# Fitting a minibinder to Peptidase M22 glycoprotease

A phenylalanine juts from a helix of Peptidase M22 glycoprotease, from Verrucomicrobiota, beside a helical face rich in alanine and glycine. A 67-residue minibinder lays its β-sheet across this site. Structures and outcomes here are computed, not measured: each change in binding reflects how a structure prediction model rates that variant's interface.

Target: MKTLAIEFSTDQRSVAVLEDENVRGAAMETATRETHAFALIEQALAQAGMQREEIECLAIGIGPGSYTGIRAAIAIAQGWQLARPIQLAGVSSVESLVFEAQQKAIFGKVDIVIDAQRNEFYLANYEVNATGWREIEPLRLVTLDQVNVRLGANEILVGPEVTRWFKDGTVLFPSANNLGRLAAAKKSFLTAENLRPIYLREVSFVKAPPPRVIPVG

Starting binder: DDDDDDFVIYKIKSKKSGEFFILILLFFDDGTVYAFVFTKDGGVLFEKNITLEEAEELVKKFKKLQK

This is the structural model for those sequences.
């Protein structure tokens, strides 16, 4: 199965092209104020020696994280599916970060910490070893003080830019490489309607024009 | 709120060539719009961050291609 993975949930935006669980091409950039996706996609495809038409699955990082980046990735995936038959998969930032930690041999009690703005954080707690991981406490919003209280002996904080708030943490970013590997292993596909961002707080939007999909007649 | 879509999609088929493209408009809360056009062969004709007014004009241009 040929998969294109799009991981835009952090400032480190990445795309990967996989054949089954094997990464064949990848590209990364640091996010800018404007959304740019298709140059990155073309770089990953070129490195893999593949054309867009060969992609059978889009794997999308659904957060939590940068809501702007996650929404852009979802919009690309849904637009692509309308142009060509493809399968869609969603992988959380938590799953990706736990896998990143495991791949880097970060074992034991691993706490996933992701900035949620307004001095709050997404927090999830895992036990990680060489063969797998187990969720101890599920993803939730907490304050900075609540993360500090959870800091104890033998717990390892990981997350994007985590040392900005917790100096003893280990900085990890979700990557499109591991996102794609997780999606390919799980083979759990979604409809376009069910591919949605993870966001535990209310979001206000500028009201969009009424949604219309104009079918090819 | 009865609008739970994060974006608007237009699938436009040219009567002359039989080609189609997918116009996507993603609306952000600061009033900017991420716009892109996907083609059936996997190309991207357009990728831009634009204003609401520019998005309306882009929709008008693309609707003319159906004629």

Each variant carries swaps in the binder and is compared with the parent, the best design so far. Its swaps carry forward only if it becomes the new parent.

## 1. What comes of K to R at position 40, D to N at 41 and G to A at 42?

The variant is a better predicted binder and becomes the parent. The pose shifts, and in this binder loop A42 keeps its backbone hydrogen bond to target R52 while adding contact with target W80. N41 settles against target E53, which aspartate may have repelled, and R40 finds no steady partner. No swap can be credited alone.

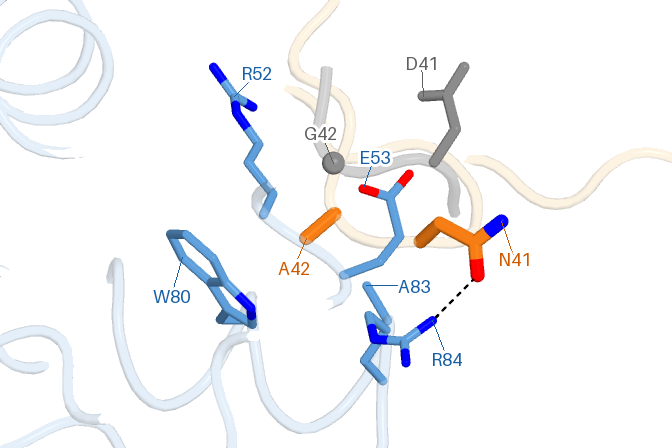
G to A at position 42 and D to N at 41 near target R52, E53 and W80, with old side chains gray, new ones orange and target residues blue. Here and below, any dashes link polar atoms that lie close in one sampled model; the description keeps to bonds found in a majority of the models.

## 2. How about F to V at position 36, G to K at 43 and N to I at 49?

They give a better predicted binder, the next parent. The smaller V36 keeps target F38 but releases target A75 and I76. K43 rests on target R52, while I49 stays against target E34 without asparagine's hydrogen bond to the target T35 backbone. The pose shifts and binder I9 gains target Q78 and G79, so less bulk may let the sheet seat differently.

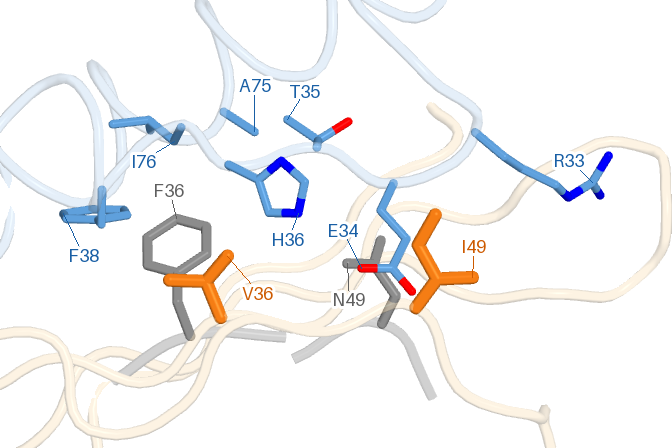
N to I at position 49 and F to V at 36, with target E34, T35, F38, A75 and I76.

## 3. What do F to N at position 7, I to V at 9 and K to M at 11 do?

Predicted binding is about the same, so the parent stays. N7 trades packing against target I74, A75 and Q78 for a hydrogen bond to target R71, and V9 moves to target A75. M11 leans on target L82 instead of bonding to its backbone. Gains and losses may cancel.

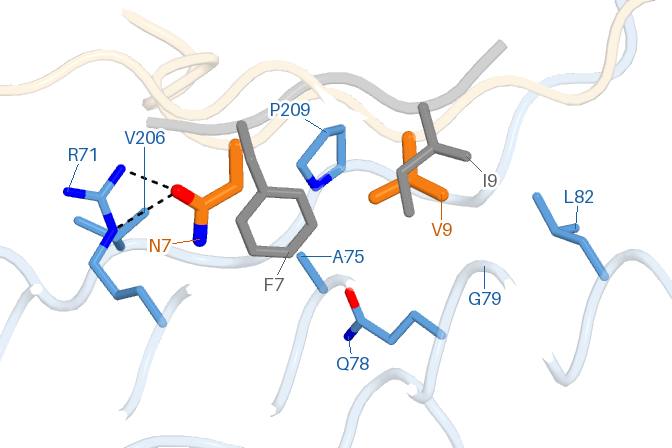
I to V at position 9 and F to N at 7, with target R71, A75, Q78 and L82.

## 4. What follows from L to Y at position 26, R to F at 40, E to Q at 47 and I to R at 49?

This is a far poorer predicted binder, with no reliable pose to inspect. In the parent, L26 lies against target R71 and A72, and E47 accepts hydrogen bonds from the backbone of target A37 and F38. Crowding the first site or weakening the second could be responsible.

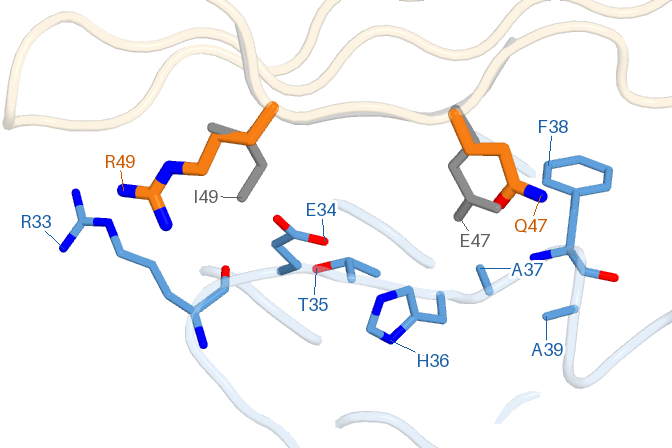
E to Q at position 47 and I to R at 49, overlaid on the parent's pose beside target R33 through A39.

## 5. What about D to E at position 2, I to H at 9, N to D at 41 and E to Q at 47?

The result is a far poorer predicted binder that cannot be placed with confidence. Binder E47 sits at the start of a target helix, where free backbone NH groups suit a negative charge that glutamine lacks. Alternatively, D41 may repel target E53, or the more polar H9 may fit badly beside target L82.

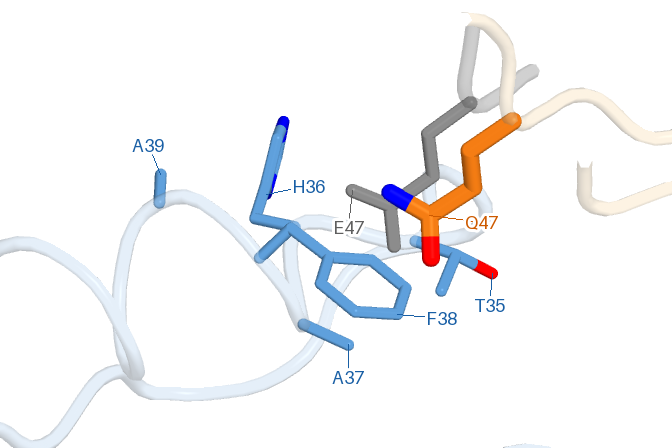
E to Q at position 47, with target H36, A37 and F38.

## 6. How do D to E at position 1, D to E at 6, I to F at 9 and V to S at 44 fare?

They make a poorer predicted binder. E1 remains free, E6 keeps the salt bridge to target R71, F9 covers the same residues as isoleucine, and S44 still meets target F38. Nearby, binder F20 and I22 lose some packing while other contacts form, so the contacts offer no clear cause.

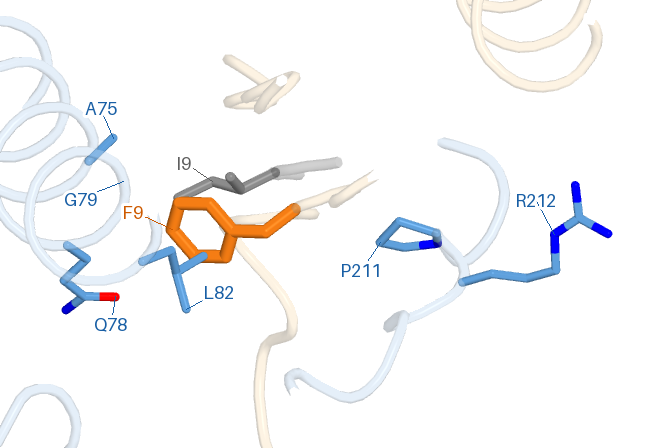
I to F at position 9, with target Q78, G79 and L82.

## 7. What does I to A at position 49 do?

The variant is a comparable predicted binder, and the parent is kept. Alanine loses the contact with target E34, while binder F27 regains a backbone hydrogen bond to target R71. Packing at position 49 seems to contribute little.

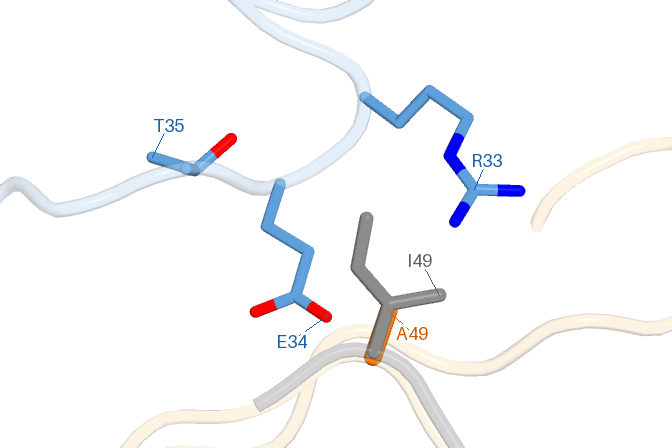
I to A at position 49, with target R33, E34 and T35.

## 8. What comes of Y to D at position 34, F to V at 38 and E to L at 47?

A far poorer predicted binder results. Binder F38 spans target F38, G79 and W80 in the parent, but valine holds none of them. L47 cannot hydrogen-bond to the backbone of target A37 and F38. D34 takes over those bonds in a shifted pose, giving up tyrosine's packing on target T35 and A72, and this apparently fails to compensate.

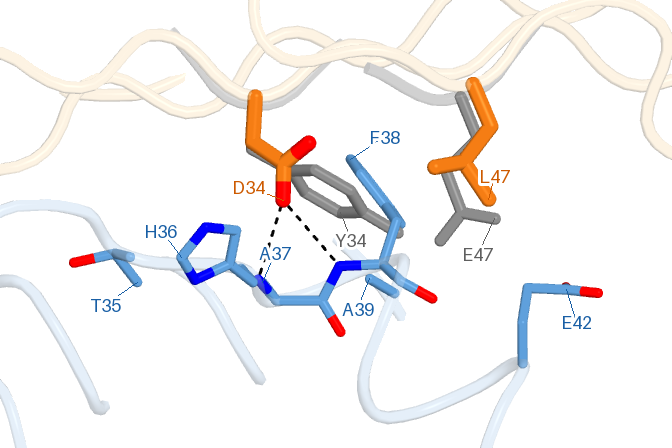
E to L at position 47 and Y to D at 34 near target A37, F38 and E42, with the parent overlaid on the new pose.

## 9. How about D to Y at position 3, F to V at 38, E to L at 47 and Q to W at 66?

This is a far poorer predicted binder, and its pose is uncertain. Positions 3 and 66 have little or no target contact in the parent, so suspicion falls on losing the ring at 38 and the carboxylate at 47.

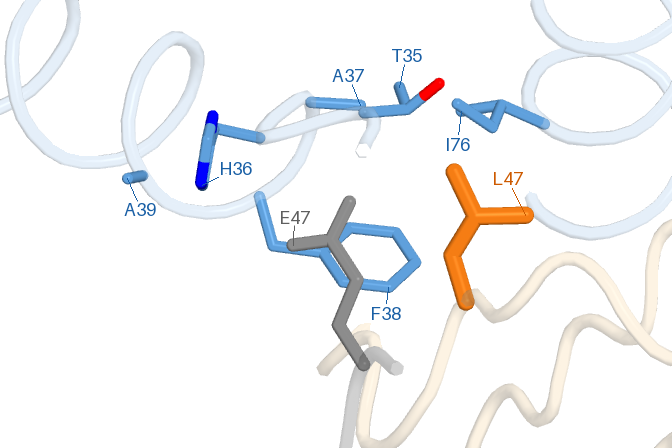
E to L at position 47, with target H36, A37 and F38.

## 10. What happens with K to Q at position 11, L to Y at 26 and K to P at 43?

The variant is a far poorer predicted binder with no dependable pose. As in variant 4, tyrosine may be too large for leucine's place against target R71 and A72. Proline could also distort the binder loop beside target R52, and Q11 may miss lysine's bond to the target L82 backbone.

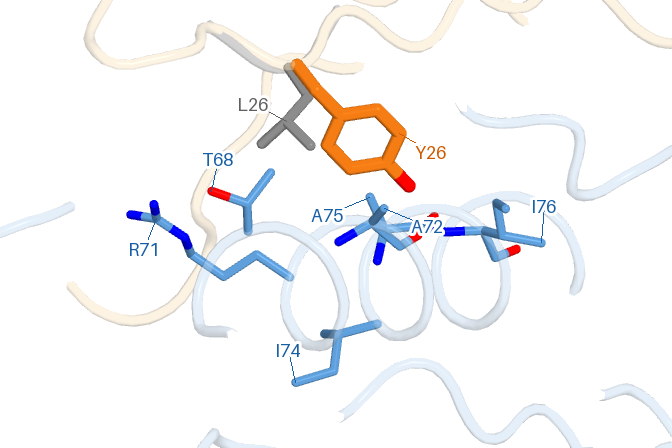
L to Y at position 26, overlaid on the parent's pose beside target R71, A72 and A75.

## 11. How does F to L at position 7 fare?

Leucine makes a better predicted binder and is carried forward. It keeps the contact with target A75 and drops those with target I74 and Q78. Fewer contacts do not explain a gain, though a smaller nonpolar side chain may sit more comfortably against this helix.

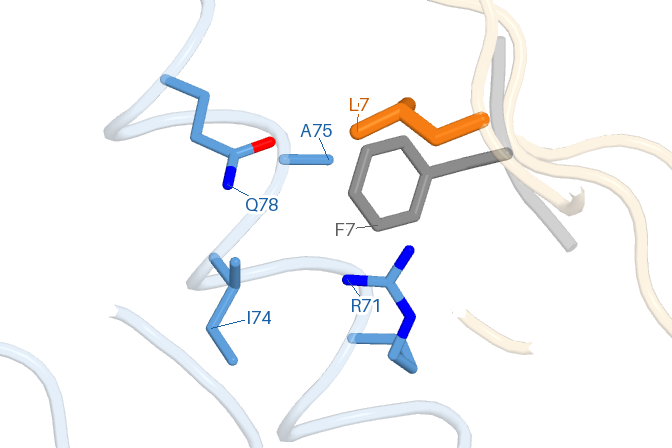
F to L at position 7, with target I74, A75 and Q78.

## 12. What do D to M at position 2, F to T at 38 and V to W at 44 do?

Together they yield a far poorer predicted binder. In a shifted pose, M2 meets target Y67, and W44 spreads from target F38 onto target I41, E42 and R52. T38, however, loses all the ring's contacts, as valine does in variant 8. Extra packing elsewhere seems no substitute.

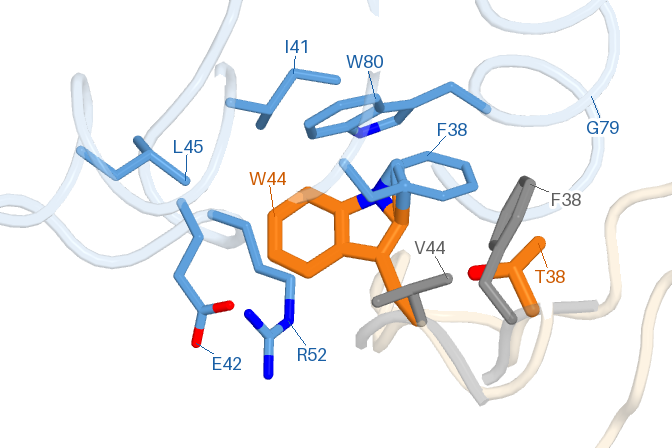
V to W at position 44 and F to T at 38, with target F38, R52, G79 and W80.

## 13. What follows from D to Y at position 2 and S to T at 17?

The pair gives a better predicted binder, which becomes the parent. Neither old residue has a steady target contact, nor does T17, and Y2 only grazes target R196. The contacts leave the gain unexplained.

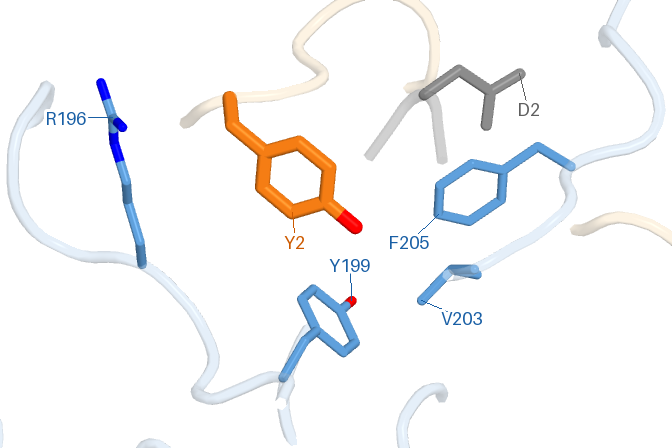
D to Y at position 2 near target R196 and Y199, with the parent overlaid on the new pose.

## 14. What about I to T at position 22, I to L at 49 and L to I at 52?

This variant is a poorer predicted binder. I22 covers target G79, L82 and A83, a nonpolar patch that the smaller, polar threonine hardly reaches. That is the likeliest cause, since position 52 makes no steady target contact and L49 gains contacts with target R33 and E34.

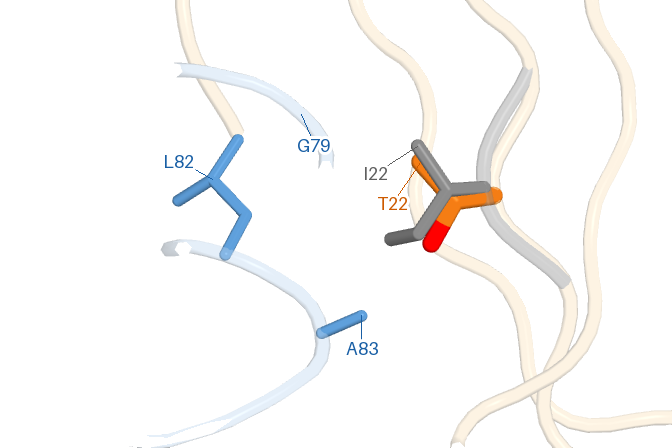
I to T at position 22, with target G79, L82 and A83.

## 15. How do V to P at position 8, L to Q at 26, K to D at 43 and K to L at 48 fare?

They produce a far poorer predicted binder whose placement is unresolved. Glutamine puts a polar amide where leucine meets target R71 and A72, and proline may disrupt the binder's strand. The charge reversal beside target R52 could also matter.

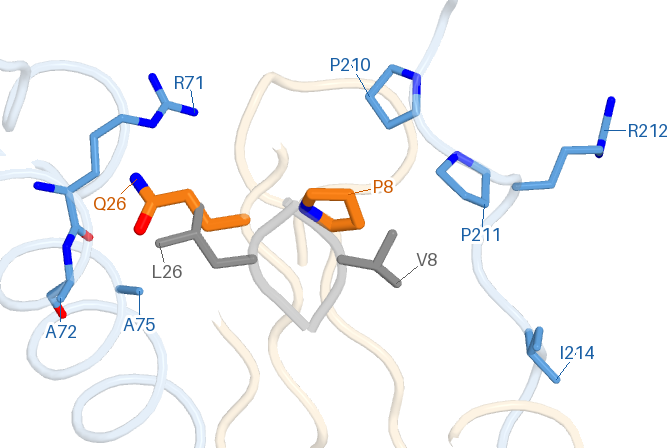
L to Q at position 26 and V to P at 8, with target R71, A72 and P211.

## 16. What comes of Y to R at position 10, K to T at 13, F to Y at 27 and T to K at 39?

A better predicted binder emerges, and all four swaps are kept. R10 gives up tyrosine's contact with target I214, Y27 loosens from target P211, and T13 and K39 have no steady partners. Binder K11 now rests against target L82 instead of bonding to its backbone. None of this clearly accounts for the improvement.

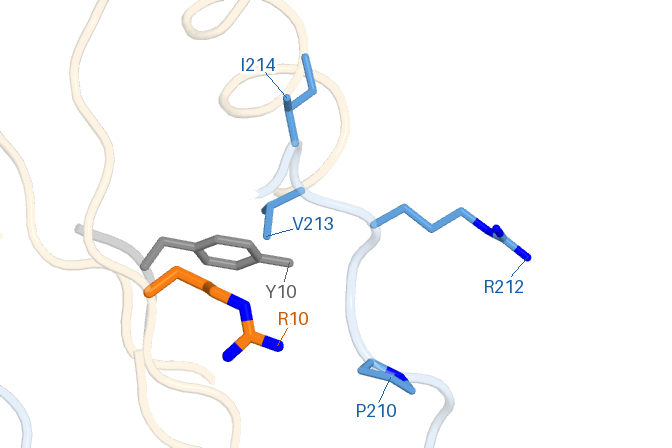
Y to R at position 10, with target R212, V213 and I214.

## 17. What happens with V to W at position 8 and I to P at 9?

The variant is a poorer predicted binder. W8 gains target V216, and P9 retains isoleucine's partners. But the pose shifts, breaking binder D6's salt bridge to target R71 and a hydrogen bond that the parent's Y2 makes to target Q78. Proline, lacking a backbone NH, may bend the strand.

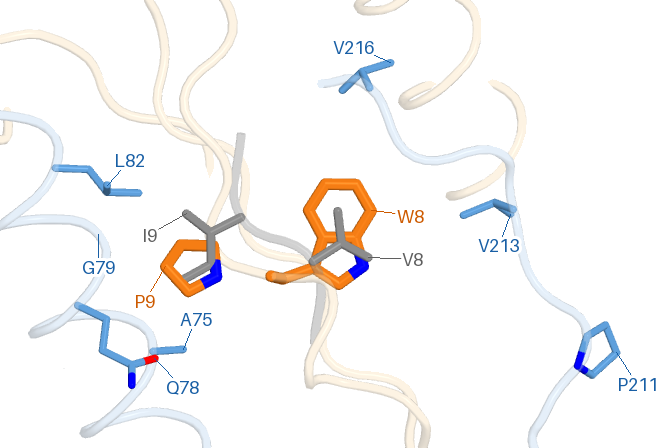
I to P at position 9 and V to W at 8, with target Q78, G79, L82 and V216.

## Which design comes out best?

Variant 16 does, combining the swaps of variants 1, 2, 11, 13 and 16. It is a far better predicted binder than the start, with a confidently modelled interface.

Final binder: DYDDDDLVIRKITSKKTGEFFILILLYFDDGTVYAVVFKRNAKVLFEKIITLEEAEELVKKFKKLQK

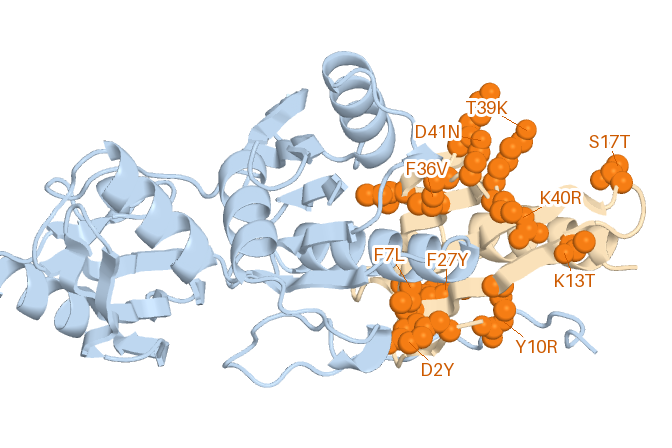
The final complex, with the target pale blue, the binder pale orange and side chains that differ from the start as orange spheres.

## What does this target want from a binder?

The predictions favor three apparent anchors: an aromatic ring at 38 against target F38, G79 and W80, a glutamate at 47 bonding to the backbone of target A37 and F38, and a leucine at 26 against target R71 and A72. Every variant altering one is a far poorer predicted binder, although none alters it alone.

Around these, they favor medium-sized nonpolar side chains at 7, 9 and 22 along the target helix from A75 to A83, with leucine preferred to phenylalanine at 7. Valines at 36 and 44 flank target F38. At the rim, binder D6 pairs with target R71, while the loop of N41, A42 and K43 meets target E53, W80 and R52. Position 49 appears tolerant.

The predictions argue against small residues at 38, neutral ones at 47, bulky or polar ones at 26, threonine at 22 and proline in the strand at 8 or 9.